How Substitutions Change an Antibody's Predicted Fit to a Pterin Pyrophosphokinase

The target is 2-amino-4-hydroxy-6-hydroxymethyldihydropteridine pyrophosphokinase from Verrucomicrobiae. Every structure and every outcome described here is computed, not measured.

Target sequence: MTTYLALGSNLGDRLENLREARRRLQRLAQSEIASAALYETDPVDCPAGSPPFLNTVVAFETGLAPLALLRETQQIESDLGRAAREARAVNAPRPVDLDLLVCGDQVQDSAELTLPHPRLHERRFVLAPLRDLAPALVPPTHANPVSILLEICPSPETPPVRIAEQW

Starting antibody, heavy chain (HC) and light chain (LC), each numbered sequentially: VH: QVQLQESGPGLVKPSETLSLTCSVSGGSIIGESWTWIRQPPGKGLEWVGYIYSSGTASYNPSLKSRITISVAPSKNHFSLELTSMTAADTAVYYCARLPGPYPDDEAYWGQGTLVTVSS VL: DIVMTQSPVSLPVTPGEPASISCNSSQSLLHSDGNNYLDWYLQKPGQSPKLMIYLASKRAFGVPDRFSGSGSGTDFTLKISRVEAEDVGVYYCMQRVRRRVTFGPGTRVDIK

Co-folded model of the target and the binder:
Amino acid sequence: MTTYLALGSNLGDRLENLREARRRLQRLAQSEIASAALYETDPVDCPAGSPPFLNTVVAFETGLAPLALLRETQQIESDLGRAAREARAVNAPRPVDLDLLVCGDQVQDSAELTLPHPRLHERRFVLAPLRDLAPALVPPTHANPVSILLEICPSPETPPVRIAEQW
Amino acid sequence: QVQLQESGPGLVKPSETLSLTCSVSGGSIIGESWTWIRQPPGKGLEWVGYIYSSGTASYNPSLKSRITISVAPSKNHFSLELTSMTAADTAVYYCARLPGPYPDDEAYWGQGTLVTVSS
Amino acid sequence: DIVMTQSPVSLPVTPGEPASISCNSSQSLLHSDGNNYLDWYLQKPGQSPKLMIYLASKRAFGVPDRFSGSGSGTDFTLKISRVEAEDVGVYYCMQRVRRRVTFGPGTRVDIK
């Protein structure tokens, strides 16, 4: 089933964190991973020189059930988090976030996993890169394609800026 | 290890525009913020401005009308243009990355380049 | 803009003895995230500035533990527990609590 994941990073070498997460995700994929452009969110009200948050979306085919996929993505987050903490000598937030957005036509509504992602329609930093890959996708339980979801997104945040087509 | 190197003219005539480039090696310019700082001979450090890959920038208010900072991701460079140069703009110009909240978010500075404004 | 001051302007030191430098800001450098956005740099003659302390109290990579930073809000101190000849230079504090950056005027540390 075609699966869409949001990737985000705001710690350390953010670009390399995203690349390493994608390399690890390839082991779960039955297809080449398709990648959206990289987006940067404006660090409003942040101290000067604060690292920006980088966001993107990837898509791939997988035979894993949604809950099994969630556990694998959590393992990737955990493994990258352990390596970062060892390098920093302090406990730090995760260097990368991996969020399941859509897994084929699956609808899940449990304490462990909600699909489509429950806040998909509220997040410009998710919808913009998701539009790169699947502008016509209508997520299960939604009435609108991603392109329209982005247009009507209620968030007052400044739109994310596309900073790199390939990464 | 990230390394930064300034390049540009060492001599600029009054009223002309300074143009400097900072080359970044050992890391990507994408996803970081990049800073220009200057130091007049025998004086202290003065912040000029910074920029993100998105083009979002912040400038020293005393210089703001004369500054343009830009990013060239394809060349892994960022640059400074400072218009209407005067003798007061004679300084060593540094490019830099400011520190982040964690040890691996290190600060890096170029070696600096002296720019002299003379008639 | 946030005005930064430093004292003393010049600090002659004897190797092996402690040294202390003060930095004051016209506004609080404490951000809502709980950090004080005050950094300390050392500039040795003919060199680029080198980060010594960030976020008021954290030592940068490779900085000896004889260097320590303290303070919060508007008052900050850099201490060297035992000065060595290699510690000579100009020390600058720098604030970056919001979208603008300001340096202190510098403190020159020299061997007597």

What happens when LC H31, in CDR-L1, becomes tyrosine? H31Y is computed to be unfavorable, so the template keeps histidine. H31 makes a side-chain H-bond to the backbone of target D45 and packs against target P47. Y31 keeps both and adds contact with target C46, while HC P101 loses its packing on target P51. Tyrosine's greater bulk may be the cost, but the contacts at position 31 do not show one.

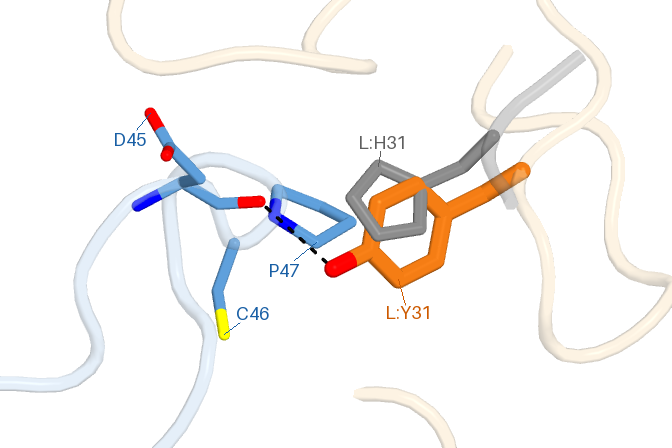
LC H31Y beside target D45, C46 and P47, with the old side chain in gray, the new one in orange and the target's residues in blue. Each close-up shows one of several predicted models, with close polar atoms joined by dashes; the text counts only contacts that most of the models share.

What if four loop positions change at once, with HC S33P/S53N/P101L and LC R98L? This variant is computed to be strongly unfavorable, and the template stands. In the template, S33 lies lightly against target G49, S53 packs on target I163, P101 packs on target P51, and R98 pairs backbone to backbone with target A48. For the variant, the prediction settles on no reliable placement, so there are no new contacts to read. The four substitutions arrive together, and none can be singled out for blame.

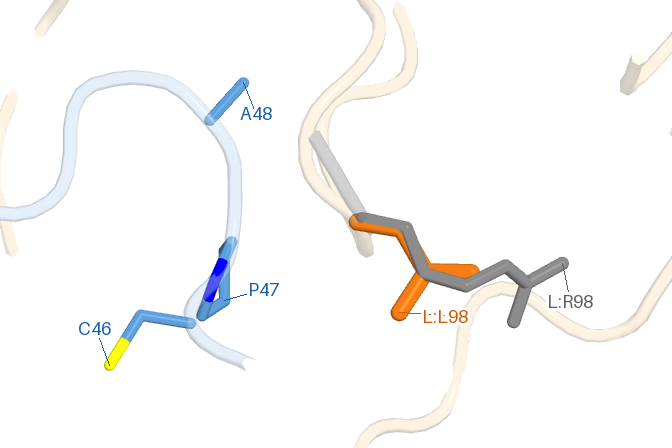
LC R98L, laid onto the earlier design's pose, near target C46, P47 and A48.

Does LC R96, in CDR-L3, need its side chain? R96G is computed to be neither favorable nor unfavorable, and the template retains arginine. The contact that matters here is a backbone-to-backbone H-bond with target A48, and glycine still makes it. Elsewhere, HC I30 gains packing on target L15. The likely reading is that the long, charged side chain adds little at this spot.

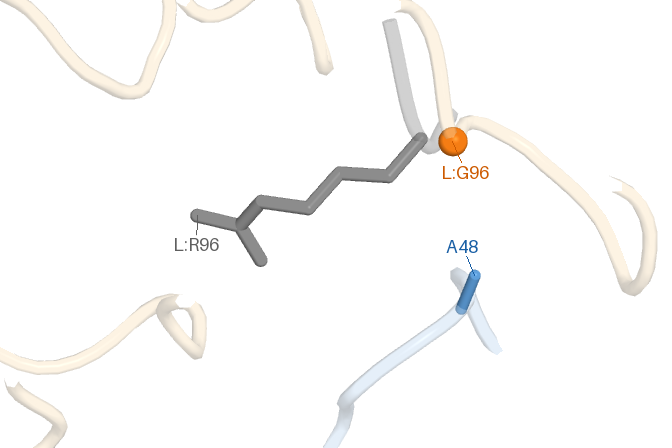
LC R96G next to target A48.

What does the combination HC E32W/T56K and LC R96G/V101P do? It is computed to be favorable, and it becomes the template. In CDR-H1, E32 gives up a salt bridge with target R14, and W32 instead packs on target G12 and P51. In CDR-H2, T56 only grazes target D42, whereas K56 packs on it and forms a salt bridge. In CDR-L3, G96 now sits lightly against target P47 and A48, and P101 packs on A48. There are losses too: HC G31 gives up its backbone H-bond to R14, HC S53 its packing on I163, and HC P101 its packing on P51. Lysine's positive charge plausibly suits acidic D42, but the gain belongs to the group, not to any one member.

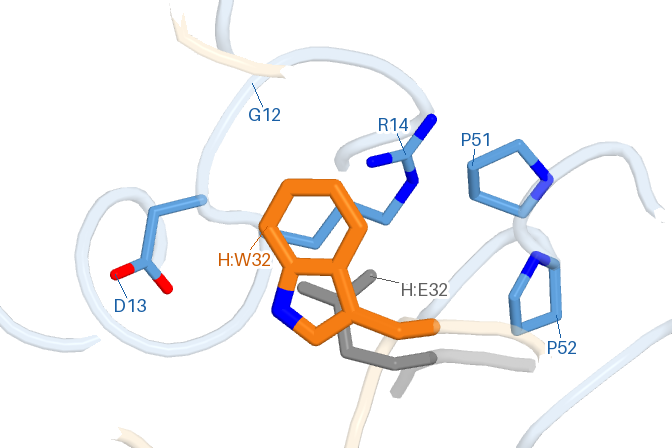
HC E32W with target G12, D13, R14, P51 and P52.

Can HC Y52, in CDR-H2, give way to a smaller, purely greasy side chain? Y52L is computed to be favorable, and leucine enters the template. Y52 H-bonds through its side chain to the backbone of target S50 and packs on target P51 and P52. L52 drops that H-bond and packs on target E40, D42 and P52. Nearby, HC S53 gains a backbone H-bond to E40, and LC R99 gains a backbone pairing and packing with target C46, though HC S33 loses an H-bond to the backbone of target G49. The smaller side chain may let the neighboring loops settle closer.

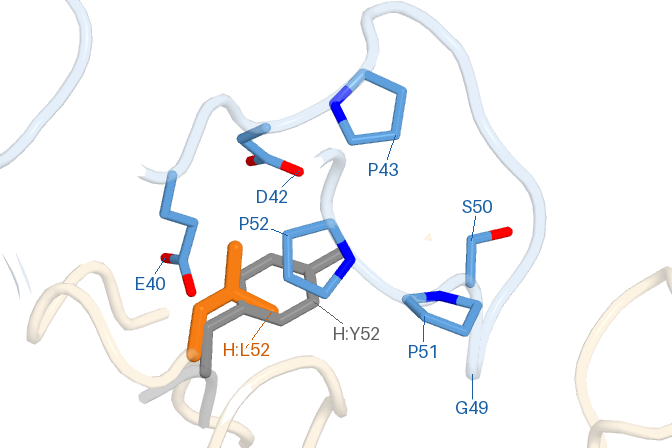
HC Y52L among target E40, D42, P43, G49, S50, P51 and P52.

What becomes of HC position 56, in CDR-H2, when K56 is exchanged for leucine? K56L is computed to be unfavorable, so lysine stays in the template. In the current model K56 touches target D42 only lightly, and L56 actually packs on it. More contact does not help here, perhaps because leucine cannot answer the aspartate's negative charge.

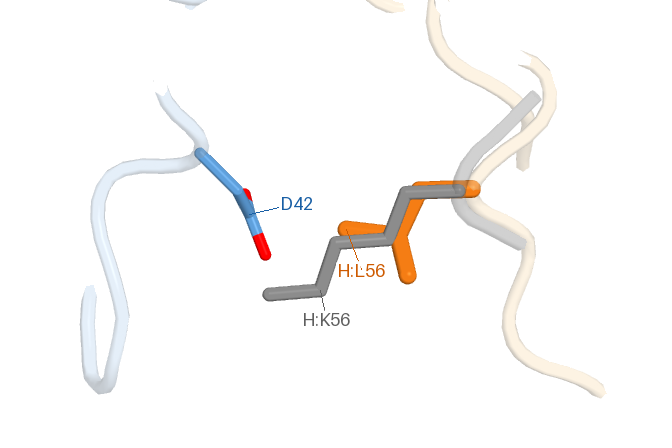
HC K56L facing target D42.

Would a positive charge at LC position 32, in CDR-L1, find a partner? S32R is computed to be about level with the template, which keeps serine. S32 has no steady contact with the target, while R32 forms a salt bridge with target D45. A new salt bridge is no guarantee of a better prediction; the gain may be offset by the cost of holding a long, flexible side chain in place.

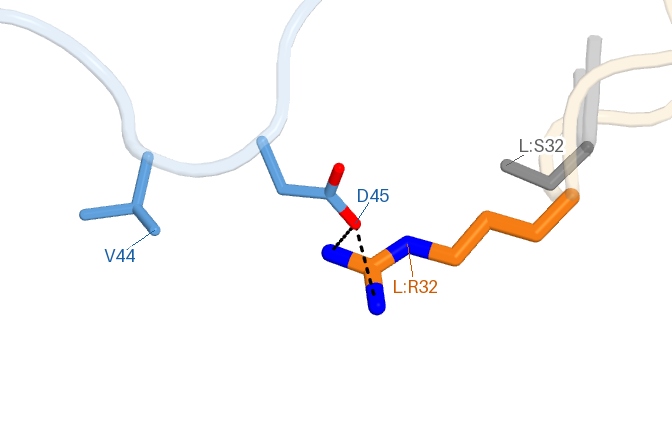
LC S32R near target V44 and D45.

How does the template respond to HC S33D together with LC H31Y/G96R/R98Q? The variant is computed to be strongly unfavorable and is not carried forward. Yet many contacts survive. D33 makes a side-chain H-bond to the backbone of target G49; Y31 keeps the H-bond to the backbone of D45 and the packing on P47; R96 adds a side-chain H-bond and packing at A48; and Q98 keeps its backbone pairing there. LC R99 loses its backbone pairing with C46 but gains an H-bond to the backbone of target P43. These contacts do not account for so large a drop, and the grouping hides which substitution matters most.

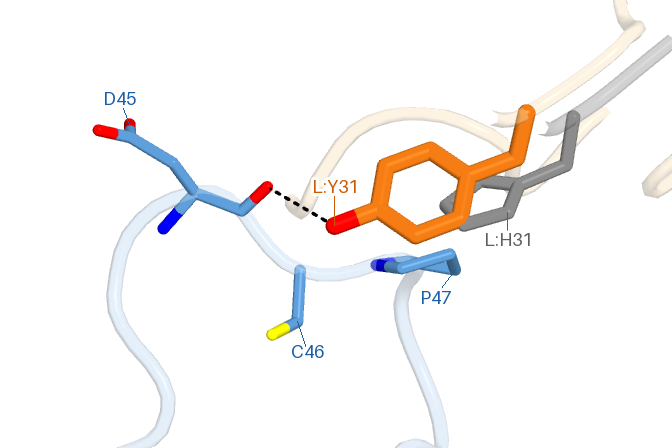
LC H31Y, one of four joined substitutions, with target D45, C46 and P47.

What if HC G31, in CDR-H1, gains a branched side chain? G31V is computed to be strongly unfavorable, and glycine remains in the template. G31 rests lightly against target R14, P51, P52 and L54. V31 packs on target L15 and L54, and HC Y50 gains an H-bond to D42. But next door W32 loses its packing on target G12 and D13, and S53 loses its backbone H-bond to E40. Valine's added bulk probably displaces its neighbors.

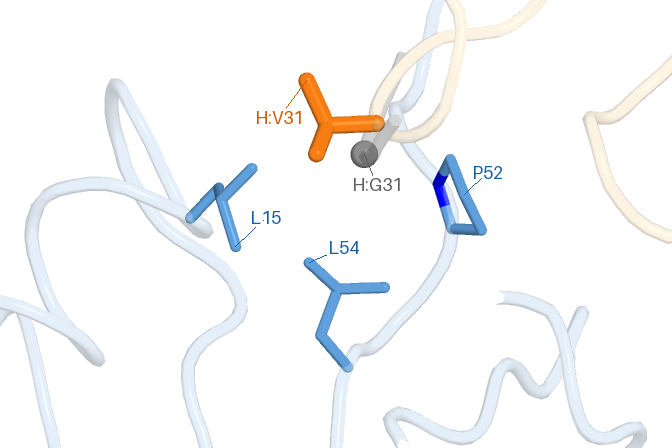
HC G31V with target L15, P52 and L54.

What can a long, charged side chain do at HC position 53, in CDR-H2? S53R is computed to be favorable and joins the template. S53 already makes a backbone H-bond to E40 and packs on I163. R53 keeps both and adds a side-chain H-bond to the backbone of I163. HC Y50 also gains an H-bond to D42, while LC H31 loses its H-bond to the backbone of D45. Arginine's reach and polarity may explain the improvement.

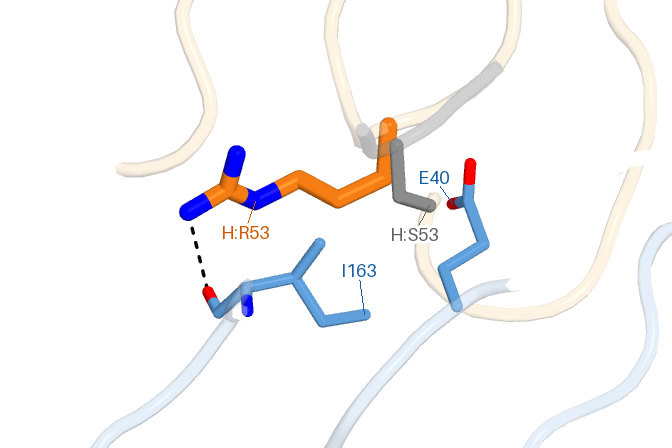
HC S53R between target E40 and I163.

Next, what follows when HC Y102, in CDR-H3, is replaced by aspartate? Y102D is computed to be favorable, and the template takes it up. Y102 packs on target L11 and P93; D102 keeps only L11. HC S33 gains packing on G49 and LC H31 regains its H-bond to the backbone of D45, yet HC I30 loses packing on L54 and HC D104 loses its salt bridge with target R88. This balance sheet is mixed and does not clearly explain the gain.

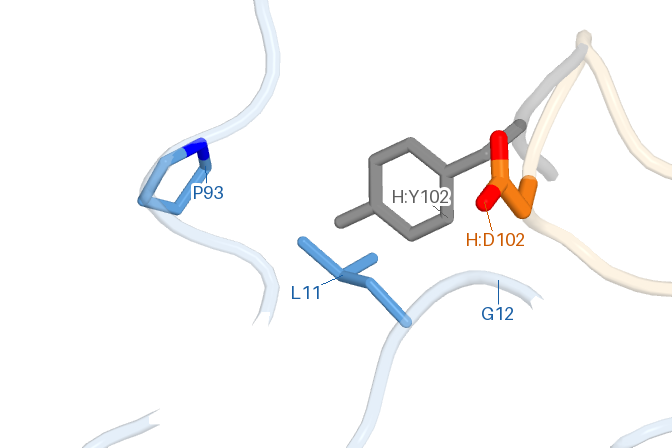
HC Y102D beside target L11, G12 and P93.

Would an aromatic ring serve better than proline at HC position 101, in CDR-H3? P101F is computed to be unfavorable, so the template holds on to proline. P101 packs on target S50, and F101 reaches L11, P47 and S50. Meanwhile HC R53 loses its backbone H-bond to E40, and LC R99 loses both its backbone pairing and its packing with C46. The larger ring may win its own contacts at its neighbors' expense.

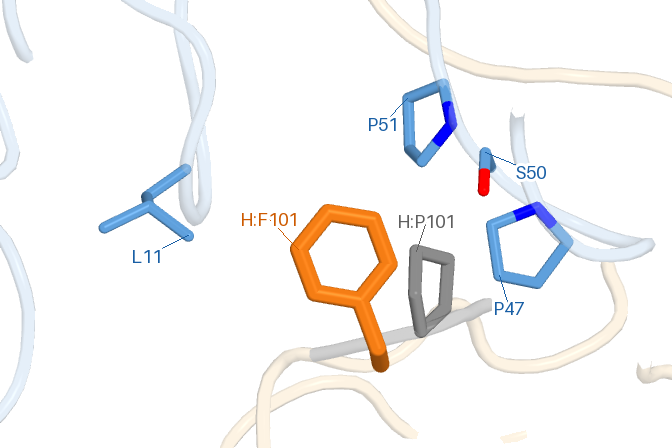
HC P101F near target L11, P47, S50 and P51.

What of HC S28A/I30M/G100L/D102Y, which touches CDR-H1 and CDR-H3 together? It is computed to be strongly unfavorable and leaves the template as it is. There, S28 lies near L15, I30 packs on L15, G100 sits lightly against A48, G49 and S50, and D102 packs on L11. The variant has no dependable predicted placement, so its own contacts cannot be read. Y102 has returned, but three other changes accompany it, and the cause stays open.

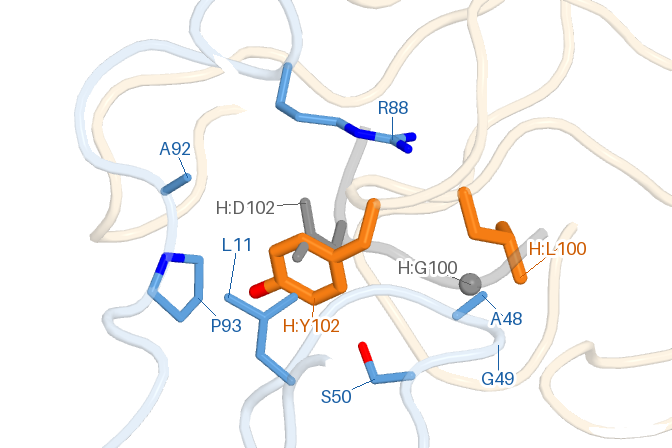
HC D102Y and G100L with target L11, A48, G49, S50, R88, A92 and P93.

Can histidine stand in for arginine at HC position 53? R53H is computed to be strongly unfavorable, and R53 is retained. Arginine's backbone H-bond to E40 and its side-chain H-bond to the backbone of I163 both vanish, leaving H53 only its packing on I163. Histidine, being shorter, probably cannot cover the same ground.

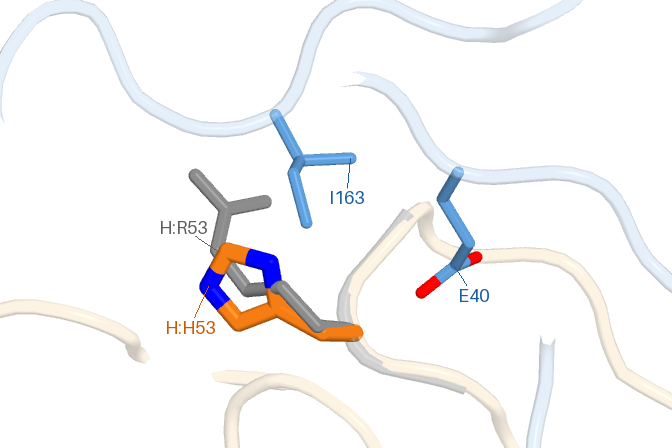
HC R53H with target E40 and I163.

Does HC D104, in CDR-H3, depend on its negative charge? D104N is computed to be about as favorable as the template, which keeps aspartate. D104 only grazes target R88. N104 makes a backbone H-bond to R88 and packs on R88 and V90, and HC I30 gains packing on L54. Losing a charge opposite the basic R88 may cancel these gains.

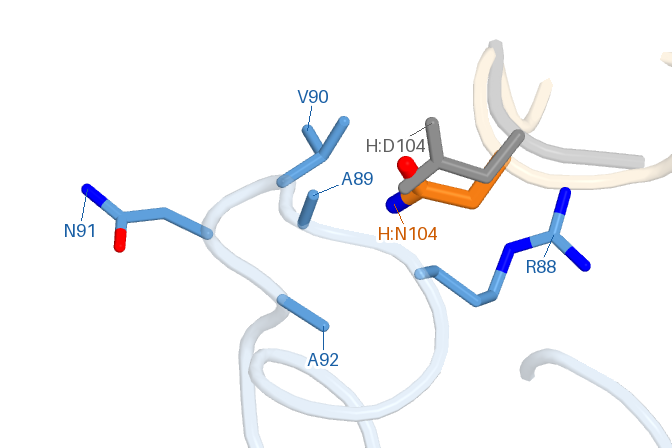
HC D104N by target R88, A89, V90, N91 and A92.

What if HC I30, in CDR-H1, becomes a larger, aromatic residue? I30F is computed to be strongly unfavorable, and isoleucine stays in the template. I30 packs on L15; F30 packs on L15, I163 and A164, while HC S33 loses its packing on G49. Phenylalanine may simply be too large here, though the one lost contact hardly accounts for the size of the drop.

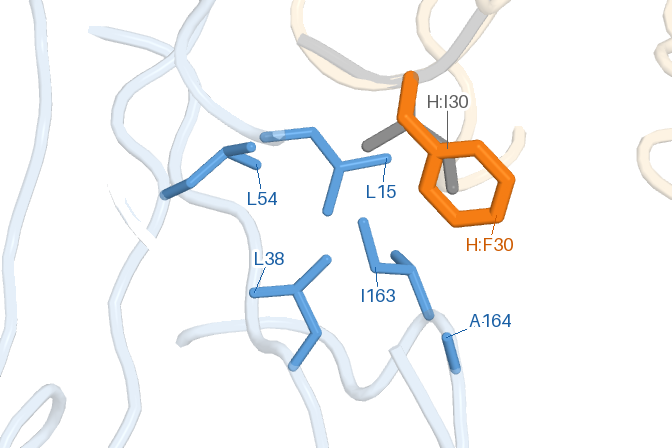
HC I30F around target L15, L38, L54, I163 and A164.

And how does HC S54, in CDR-H2, take to being tyrosine? S54Y is computed to be strongly unfavorable, so serine remains. S54 H-bonds to E40 through both backbone and side chain and packs on E40 and V161. Y54 keeps the backbone H-bond but swaps the rest for packing on I163. Around it, R53 gains packing on D42, but Y50 loses its H-bond to D42, and L52 loses its packing on E40 and P52. A bulky ring seems to crowd a place that suits a small polar residue.

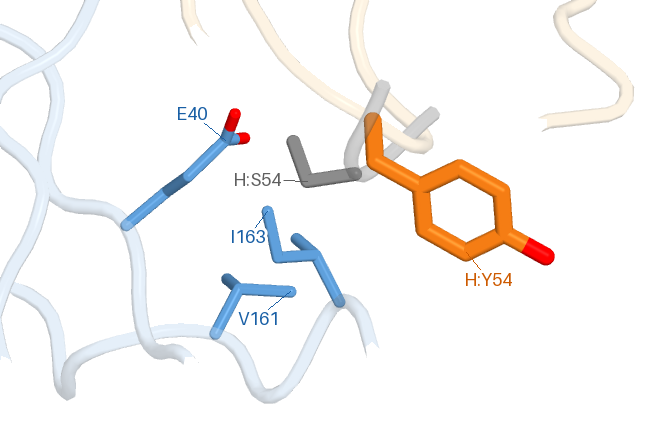
HC S54Y with target E40, V161 and I163.

Which design stands at the end? It is the template that took up Y102D, carrying HC E32W/Y52L/S53R/T56K/Y102D and LC R96G/V101P. Compared with the starting antibody, it is computed to be strongly favorable.

Best design, HC and LC: VH: QVQLQESGPGLVKPSETLSLTCSVSGGSIIGWSWTWIRQPPGKGLEWVGYILRSGKASYNPSLKSRITISVAPSKNHFSLELTSMTAADTAVYYCARLPGPDPDDEAYWGQGTLVTVSS VL: DIVMTQSPVSLPVTPGEPASISCNSSQSLLHSDGNNYLDWYLQKPGQSPKLMIYLASKRAFGVPDRFSGSGSGTDFTLKISRVEAEDVGVYYCMQGVRRRPTFGPGTRVDIK

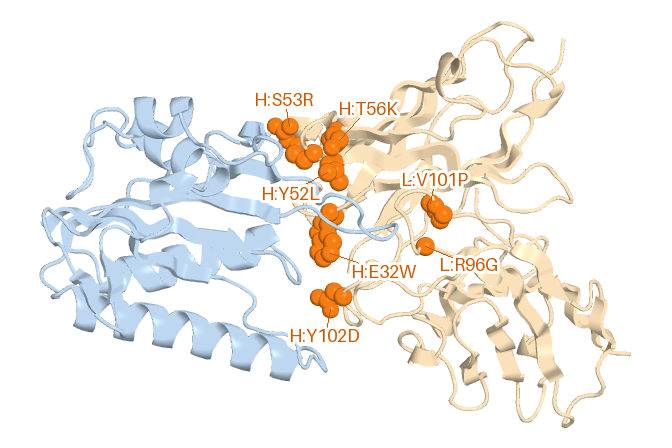
The whole complex, with the target in pale blue, the binder in pale orange and the side chains that differ from the start shown as orange spheres.

So what does this target want from a binder? The predictions favor a CDR-H2 that meets the acidic E40 and D42 and the nearby I163. Position 52 is best served by leucine, 53 by arginine rather than serine or histidine, 54 by small, polar serine, and 56 by lysine rather than leucine. In CDR-H1, they favor keeping glycine at 31 and isoleucine at 30, where valine and phenylalanine respectively fare badly despite added packing. W32 makes broad contact, but it arrived in a group, so its own value is unproven. In CDR-H3, proline at 101 is preferred to phenylalanine, and aspartate at 102 to tyrosine, while 104 tolerates aspartate or asparagine.

On LC, the predictions favor histidine at 31 over tyrosine, and they treat arginine and glycine at 96 alike as long as the backbone pairing with A48 persists. R99 bridges to D42 in the best design but was never varied, and R98 and P101 were changed only in groups, so their separate worth stays open. Above all, the predictions advise against bulk that disturbs neighboring loops, and against judging a substitution by its own new contacts alone.